The target was an IS200/IS605 family transposase from the Patescibacteria group. Its site comprised a patch of β-strands, the adjoining loops and one helix.

Target sequence: MPNKVIWWHGAHSTHRLLYHIVFVPKYRRAVLRGKLTRRIYQLWYECCKVNKWYIHELQILPDHVHMLIQLPPTITPAKAIQYLKSGSSRVIRREYPELEEWLWGDSLWQDGYFAETVGRTNEEAMRQYIRKQWEAEPSSSSGL

Starting minibinder sequence: QSRAYRNALKYIKRKVREYKRTGNVVYIIKIVRRLSRLLRRGKISEDEFKELIQEAFRLGNAQ

Computed backbone of the complex, before any changes:
Amino acid sequence: MPNKVIWWHGAHSTHRLLYHIVFVPKYRRAVLRGKLTRRIYQLWYECCKVNKWYIHELQILPDHVHMLIQLPPTITPAKAIQYLKSGSSRVIRREYPELEEWLWGDSLWQDGYFAETVGRTNEEAMRQYIRKQWEAEPSSSSGL
Amino acid sequence: QSRAYRNALKYIKRKVREYKRTGNVVYIIKIVRRLSRLLRRGKISEDEFKELIQEAFRLGNAQ
Repeated sequence: MPNKVIWWHGAHSTHRLLYHIVFVPKYRRAVLRGKLTRRIYQLWYECCKVNKWYIHELQILPDHVHMLIQLPPTITPAKAIQYLKSGSSRVIRREYPELEEWLWGDSLWQDGYFAETVGRTNEEAMRQYIRKQWEAEPSSSSGL
Repeated sequence: QSRAYRNALKYIKRKVREYKRTGNVVYIIKIVRRLSRLLRRGKISEDEFKELIQEAFRLGNAQ
């Protein structure tokens, strides 16, 4: 069976816009573990449901976020990422006030992101790559 | 700029070249993980980390 991203239909268009996104937390100690990470998953899936975006794969790792996301042509990846970052930062800071000792009113997330478009032929490979917790480099035996 | 910062920037440029040549995102992830390790070990400051991450993403996103 071919790997598949569902084609979406607007009023006068048919589109399939899939992006691989990477960005990083600004303050790393408390952001991406345990209950906080589970809460961020919830927030981002809810955000996508409301906005009719679709997360195909998502990994929140201690040092970065990997995301495979499908967006309509009416929003850029930059804008979608801005919503995901600002929304999660706002809610997490409210629910975890102890983070303010380190955040000082700042965002959870570093400015900037990496993005690339994902085509049909590499879609399944990308899904499997994201599903891993991080790059599966064996420990430092090859360290150079 | 510290020595660790300059070496990290060289590493970034090399890995971005590999990313551009192969199309394999693993090279972007290697940069992120290396910079995170340098920050955790105190080899670069938070300001240096911010600059290096932003430069890595800028270079990786460029045509």

The binder's second and third helices covered target strand residues including V22, H64 and F114, reaching the target's Y129 in the helix and V24 and R28 in a loop. All structures and binding effects here, however plausible, were computed rather than measured. Each variant was compared with the baseline, the best design up to then.

The first mutation, F49N, replaced a third-helix phenylalanine that rested on the target's V24. Bearing this substitution, the binder was predicted to bind less strongly. The asparagine only grazed the target's R28, suggesting that nonpolar cover over V24 mattered.

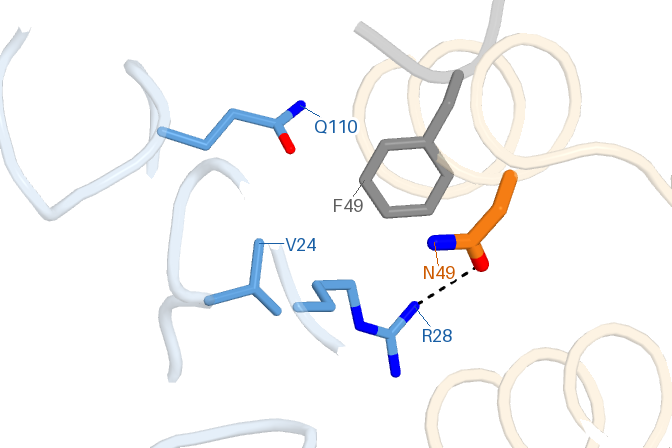
F49N beside target V24, R28 and Q110, with the old side chain gray, the new one orange and target residues blue. Each close-up shows one of several predicted models, with close polar atoms joined by dashes; the text goes by what most predictions agree on, which may be fewer bonds.

I28A shortened a second-helix isoleucine that lay against the target's F114. In the model, this form gripped the target far less tightly. No reliable bound arrangement emerged, so the reason was uncertain, though alanine offers little surface to an aromatic ring.

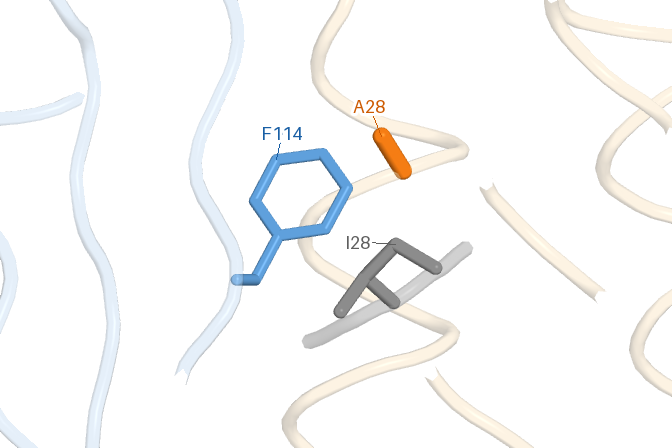
I28A beside target F114.

L39A trimmed a second-helix leucine that touched the target's R28. Predicted affinity improved, and this variant became the baseline. Alanine made no lasting contact, but the binder's E46 now met the target's Y27, so the benefit may have come from resettling against that loop.

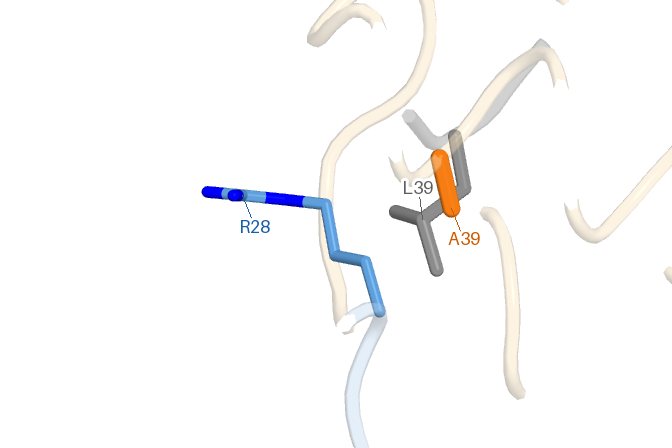
L39A beside target R28.

I29T put a hydroxyl into the second helix, where isoleucine had touched the target's V22, H64, H66 and Y129. Modeling suggested that the binder gained affinity, and the mutation was kept. Threonine hydrogen-bonded to the target's H66 and Y129, whose polar ring groups probably favored a partner able to bond with them.

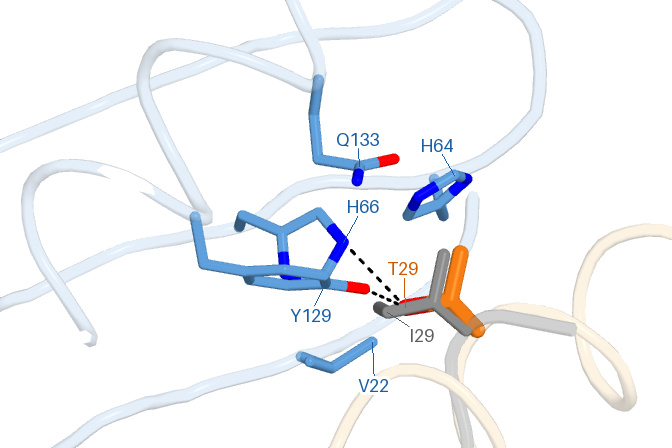
I29T among target V22, H64, H66, Y129 and Q133.

V26E, S36K and R37K changed the second helix together. V26 had touched the target's Y129 and S36 the target's D63, while R37 had no regular partner. The combination was computed to be unfavorable for binding and was dropped. E26 added a hydrogen bond to Y129, K36 bonded to the backbone of the target's K26, and K37 stayed unengaged. The binder's F49 left the target's V24 and met its Y27, a shift that may have outweighed the new bonds.

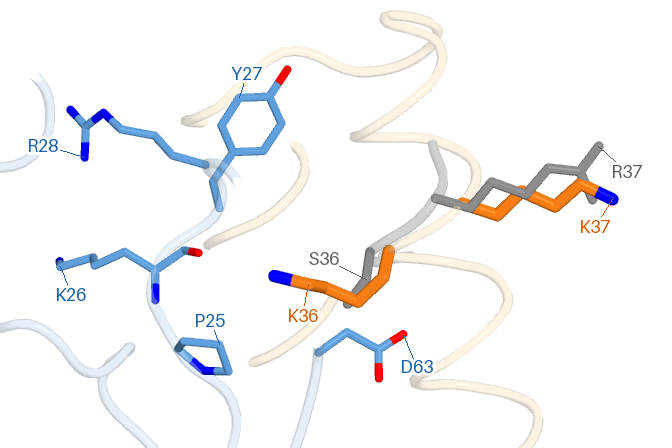
S36K and R37K near target P25, K26, Y27, R28 and D63.

V26E next came with F49Y and K50S. The valine had touched the target's Y129, the phenylalanine its V24 and Q110, and the lysine its Q110. Bearing these substitutions, the binder was predicted to bind more strongly, and all three entered the baseline. E26 hydrogen-bonded to Y129 and S50 to Q110, while Y49 lay against the target's V24 and R28. The binder's S36 also gained a bond to the target's D63. Adding polar contacts while keeping a ring over V24 plausibly helped, but no single mutation could be credited.

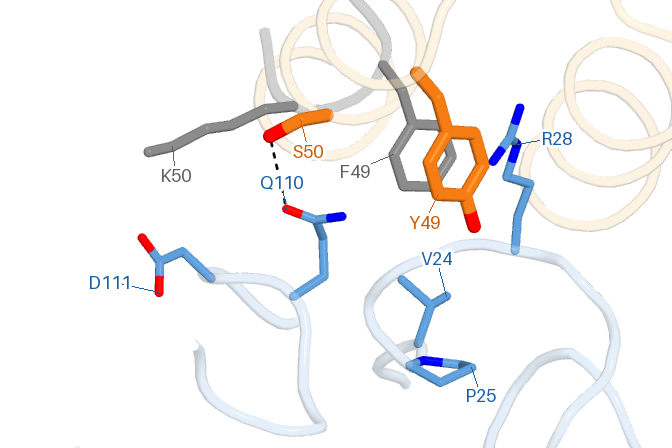
F49Y and K50S near target V24, P25, R28, Q110 and D111.

I28L, T29S and I53S altered residues that contacted, respectively, the target's F114, its H66 and Y129, and its V24. This form was expected to grip far less tightly. L28 still reached F114 and S29 bonded to H66 and Y129, but S53 scarcely reached V24, and the binder's V25 lost the target's F114 and E116. Poorer nonpolar packing seemed likely, with each mutation's share unresolved.

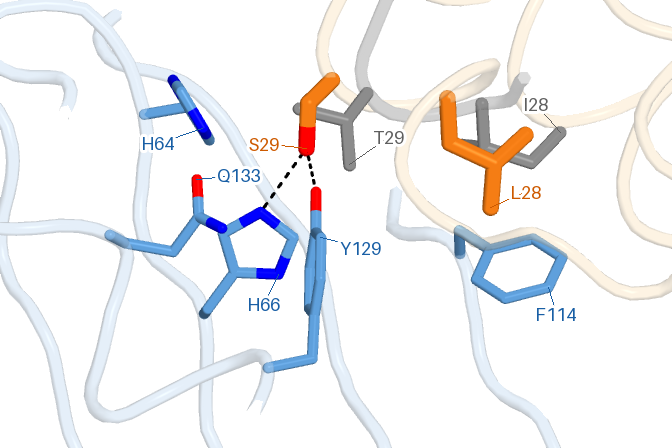
T29S and I28L near target H64, H66, F114, Y129 and Q133.

E46D shortened a third-helix glutamate that leaned on the target's Y27 and formed a salt bridge with its R28. Predicted affinity showed no real departure from the baseline, which kept E46. Aspartate still touched Y27 and paired with the target's R29 instead, so either arginine apparently could serve an acidic partner.

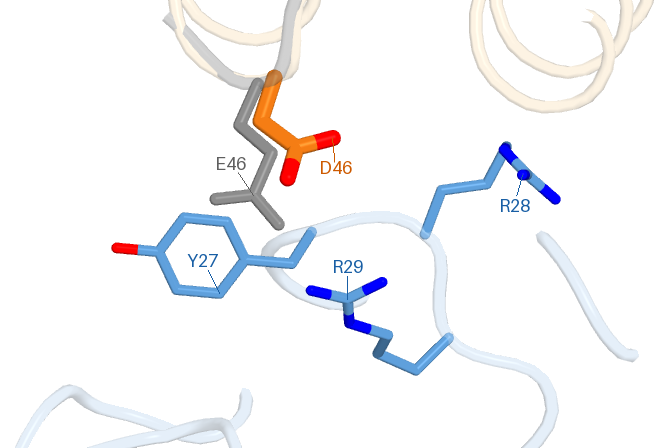
E46D beside target Y27, R28 and R29.

S50G removed a third-helix side chain that hydrogen-bonded to the target's Q110. Modeling suggested that the binder roughly retained its affinity, and the baseline stood. Glycine only brushed Q110. The bond was probably worth little, as is common where water can substitute.

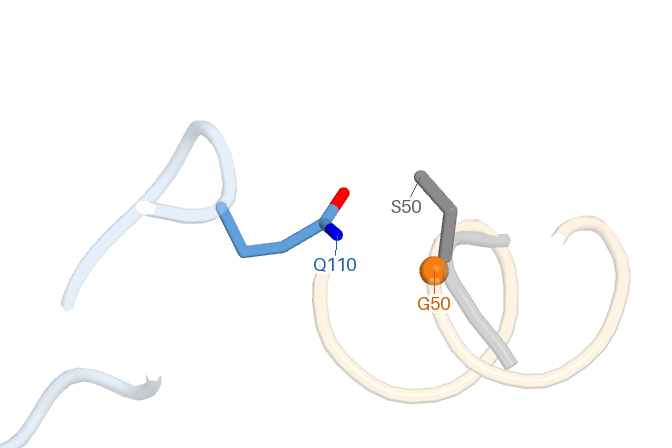
S50G beside target Q110.

I28L, now alone, rearranged the branching of the side chain against the target's F114. It was computed to be strongly unfavorable for binding. Leucine still touched F114, but the binder's V25 lost the target's F114 and E116, and its T29 no longer pressed on the target's H66. Since the two side chains are isomers, shape apparently mattered to how the helix sat.

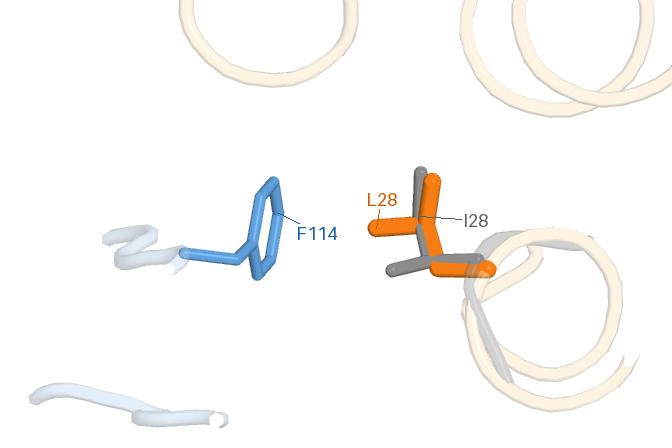
I28L beside target F114.

E26D, S36Q and F57M came together. E26 had bonded to the target's Y129 and S36 to the target's D63, while F57, on the third helix, nestled among the target's V22, F23, G112, Y113 and F114. Bearing these substitutions, the binder was predicted to bind far less strongly. D26 kept its partner and Q36 bonded to the backbone of D63, but M57 reached only Y113 and F114. Losing the broad ring was a likely cause, though it was not isolated.

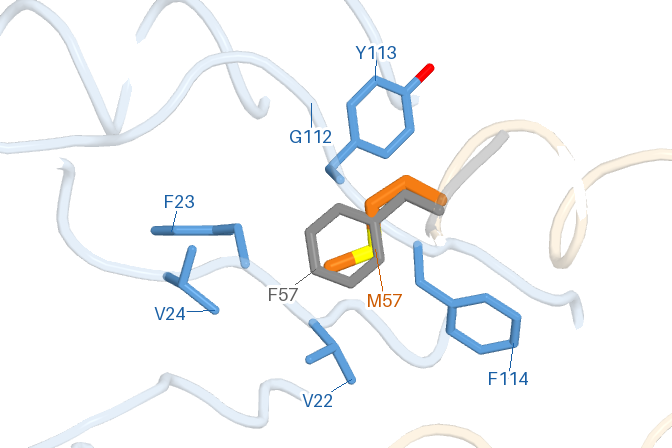
F57M among target V22, F23, V24, G112, Y113 and F114.

A39L restored the original leucine where alanine by now touched the target's R28 and made a backbone hydrogen bond to it. In the model, this form gripped about as tightly, and alanine stayed. Leucine lay against the target's Y27 instead, suggesting that alanine's earlier advantage depended on the surrounding sequence.

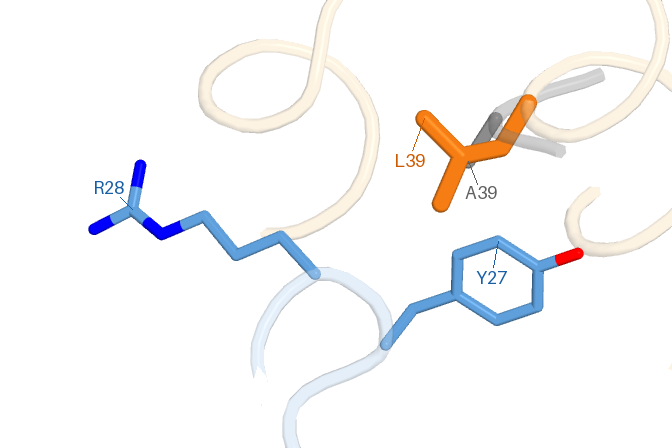
A39L beside target Y27 and R28.

V25I and Q54N then accompanied F57M. The binder's V25 had touched the target's H20, F114, E116 and Y129, Q54 the target's D111, and F57 the patch around the target's F23 and Y113. Predicted affinity declined steeply from the baseline. I25 lost E116, N54 only skimmed the target's D111 and G112, and M57 again missed its V22, F23 and G112. The repetition strengthened the suspicion about F57M without proving it.

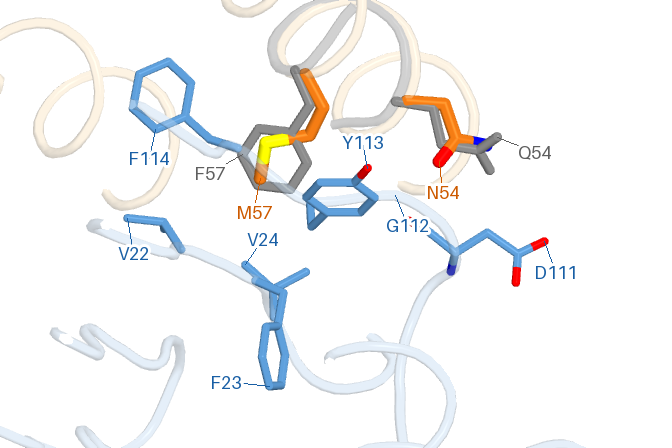
F57M and Q54N near target V22, F23, V24 and D111 through F114.

E26R, Y49D and I53F reversed a charge beside the target's Y129, put an acid in place of the ring on its V24 and R28, and enlarged another side chain touching V24. Modeling suggested that the binder lost much of its affinity. It could not be placed with confidence, so no contacts were available to explain the loss.

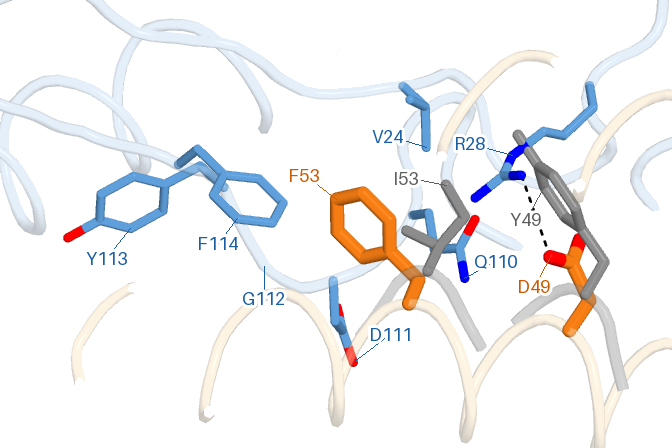
I53F and Y49D near target V24, R28 and Q110 through F114.

Y19N, E46K and Q54K followed. Y19, on the first helix, had touched the target's F114 and bonded to its E116; E46 had met the target's Y27 and R28, and Q54 the target's D111. The set was computed to be strongly unfavorable for binding. N19 had no lasting contact, K46 kept Y27 without the salt bridge, and K54 hardly reached the target. The binder's V25 also lost F114 and E116, so weakened packing and lost charge pairing may both have contributed.

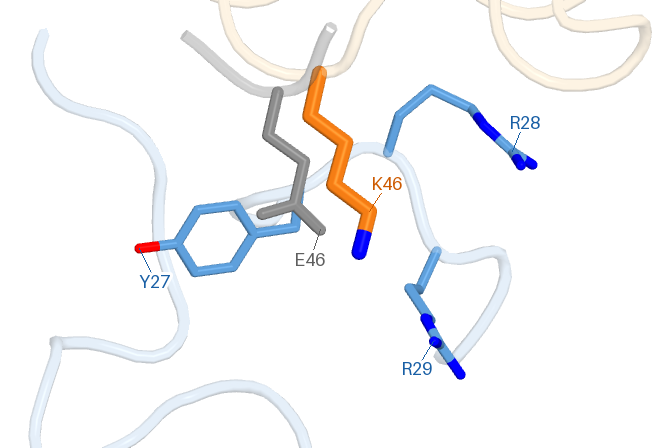
E46K beside target Y27, R28 and R29.

A39V enlarged the alanine that lay against the target's R28. Bearing this substitution, the binder was predicted to bind with essentially unchanged strength, and the baseline stood. Valine made only glancing contact with R28, again suggesting a tolerant position.

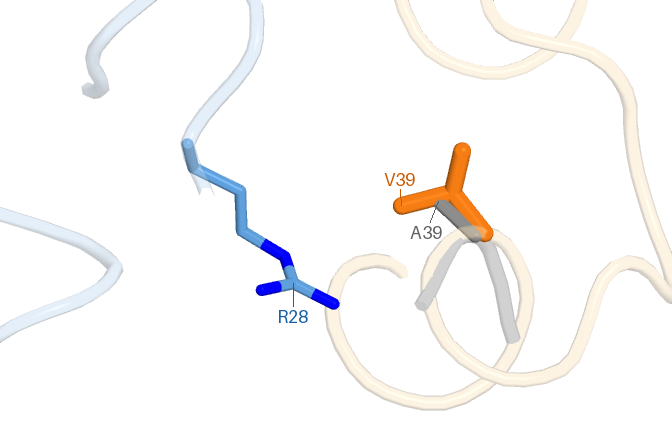
A39V beside target R28.

V32Q replaced a second-helix valine on the target's H64 with a longer, polar residue. This form was expected to grip far less tightly. Glutamine touched the target's V24 and H64 and hydrogen-bonded to its H64 and D63 backbone, while the binder's T29 lost its packing against the target's H66. The added contacts did not explain the result; crowding or the cost of stripping water from an amide might.

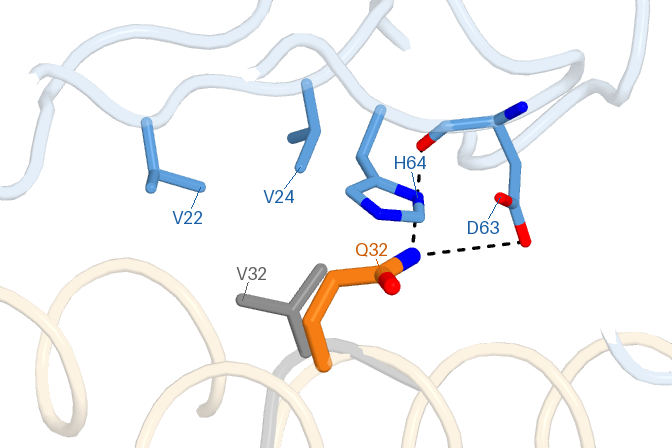
V32Q among target V22, V24, D63 and H64.

The best design overall carried V26E, I29T, L39A, F49Y and K50S. It was predicted to bind far better than the starting design, with a confidently modeled interface.

Final sequence: QSRAYRNALKYIKRKVREYKRTGNVEYITKIVRRLSRLARRGKISEDEYSELIQEAFRLGNAQ

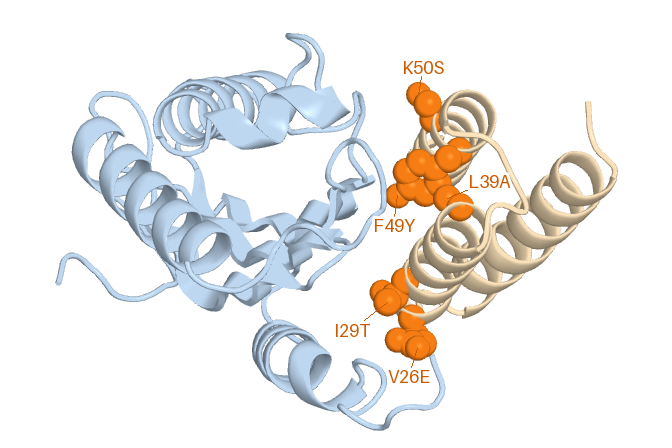
The final complex, with the target pale blue, the binder pale orange and the side chains changed from the start as orange spheres.

The predictions favored a closely fitted nonpolar core over the target's F114, V22, V24 and H64: isoleucine at binder position 28, compact valine at 32 and an aromatic ring at 49. Combined mutations also supported keeping the binder's Y19, V25, I53 and F57, less conclusively. Beside that core, they favored threonine at 29 facing the target's H66 and Y129, and probably an acid at 46 near its R28 and R29. The binder's E26 and S36 supplied hydrogen bonds whose separate worth was untested, while positions 39 and 50 tolerated some change. The mutations to avoid were those that shrank or reshaped position 28, put glutamine at 32 or removed the interface's aromatic rings, even when new hydrogen bonds appeared in return.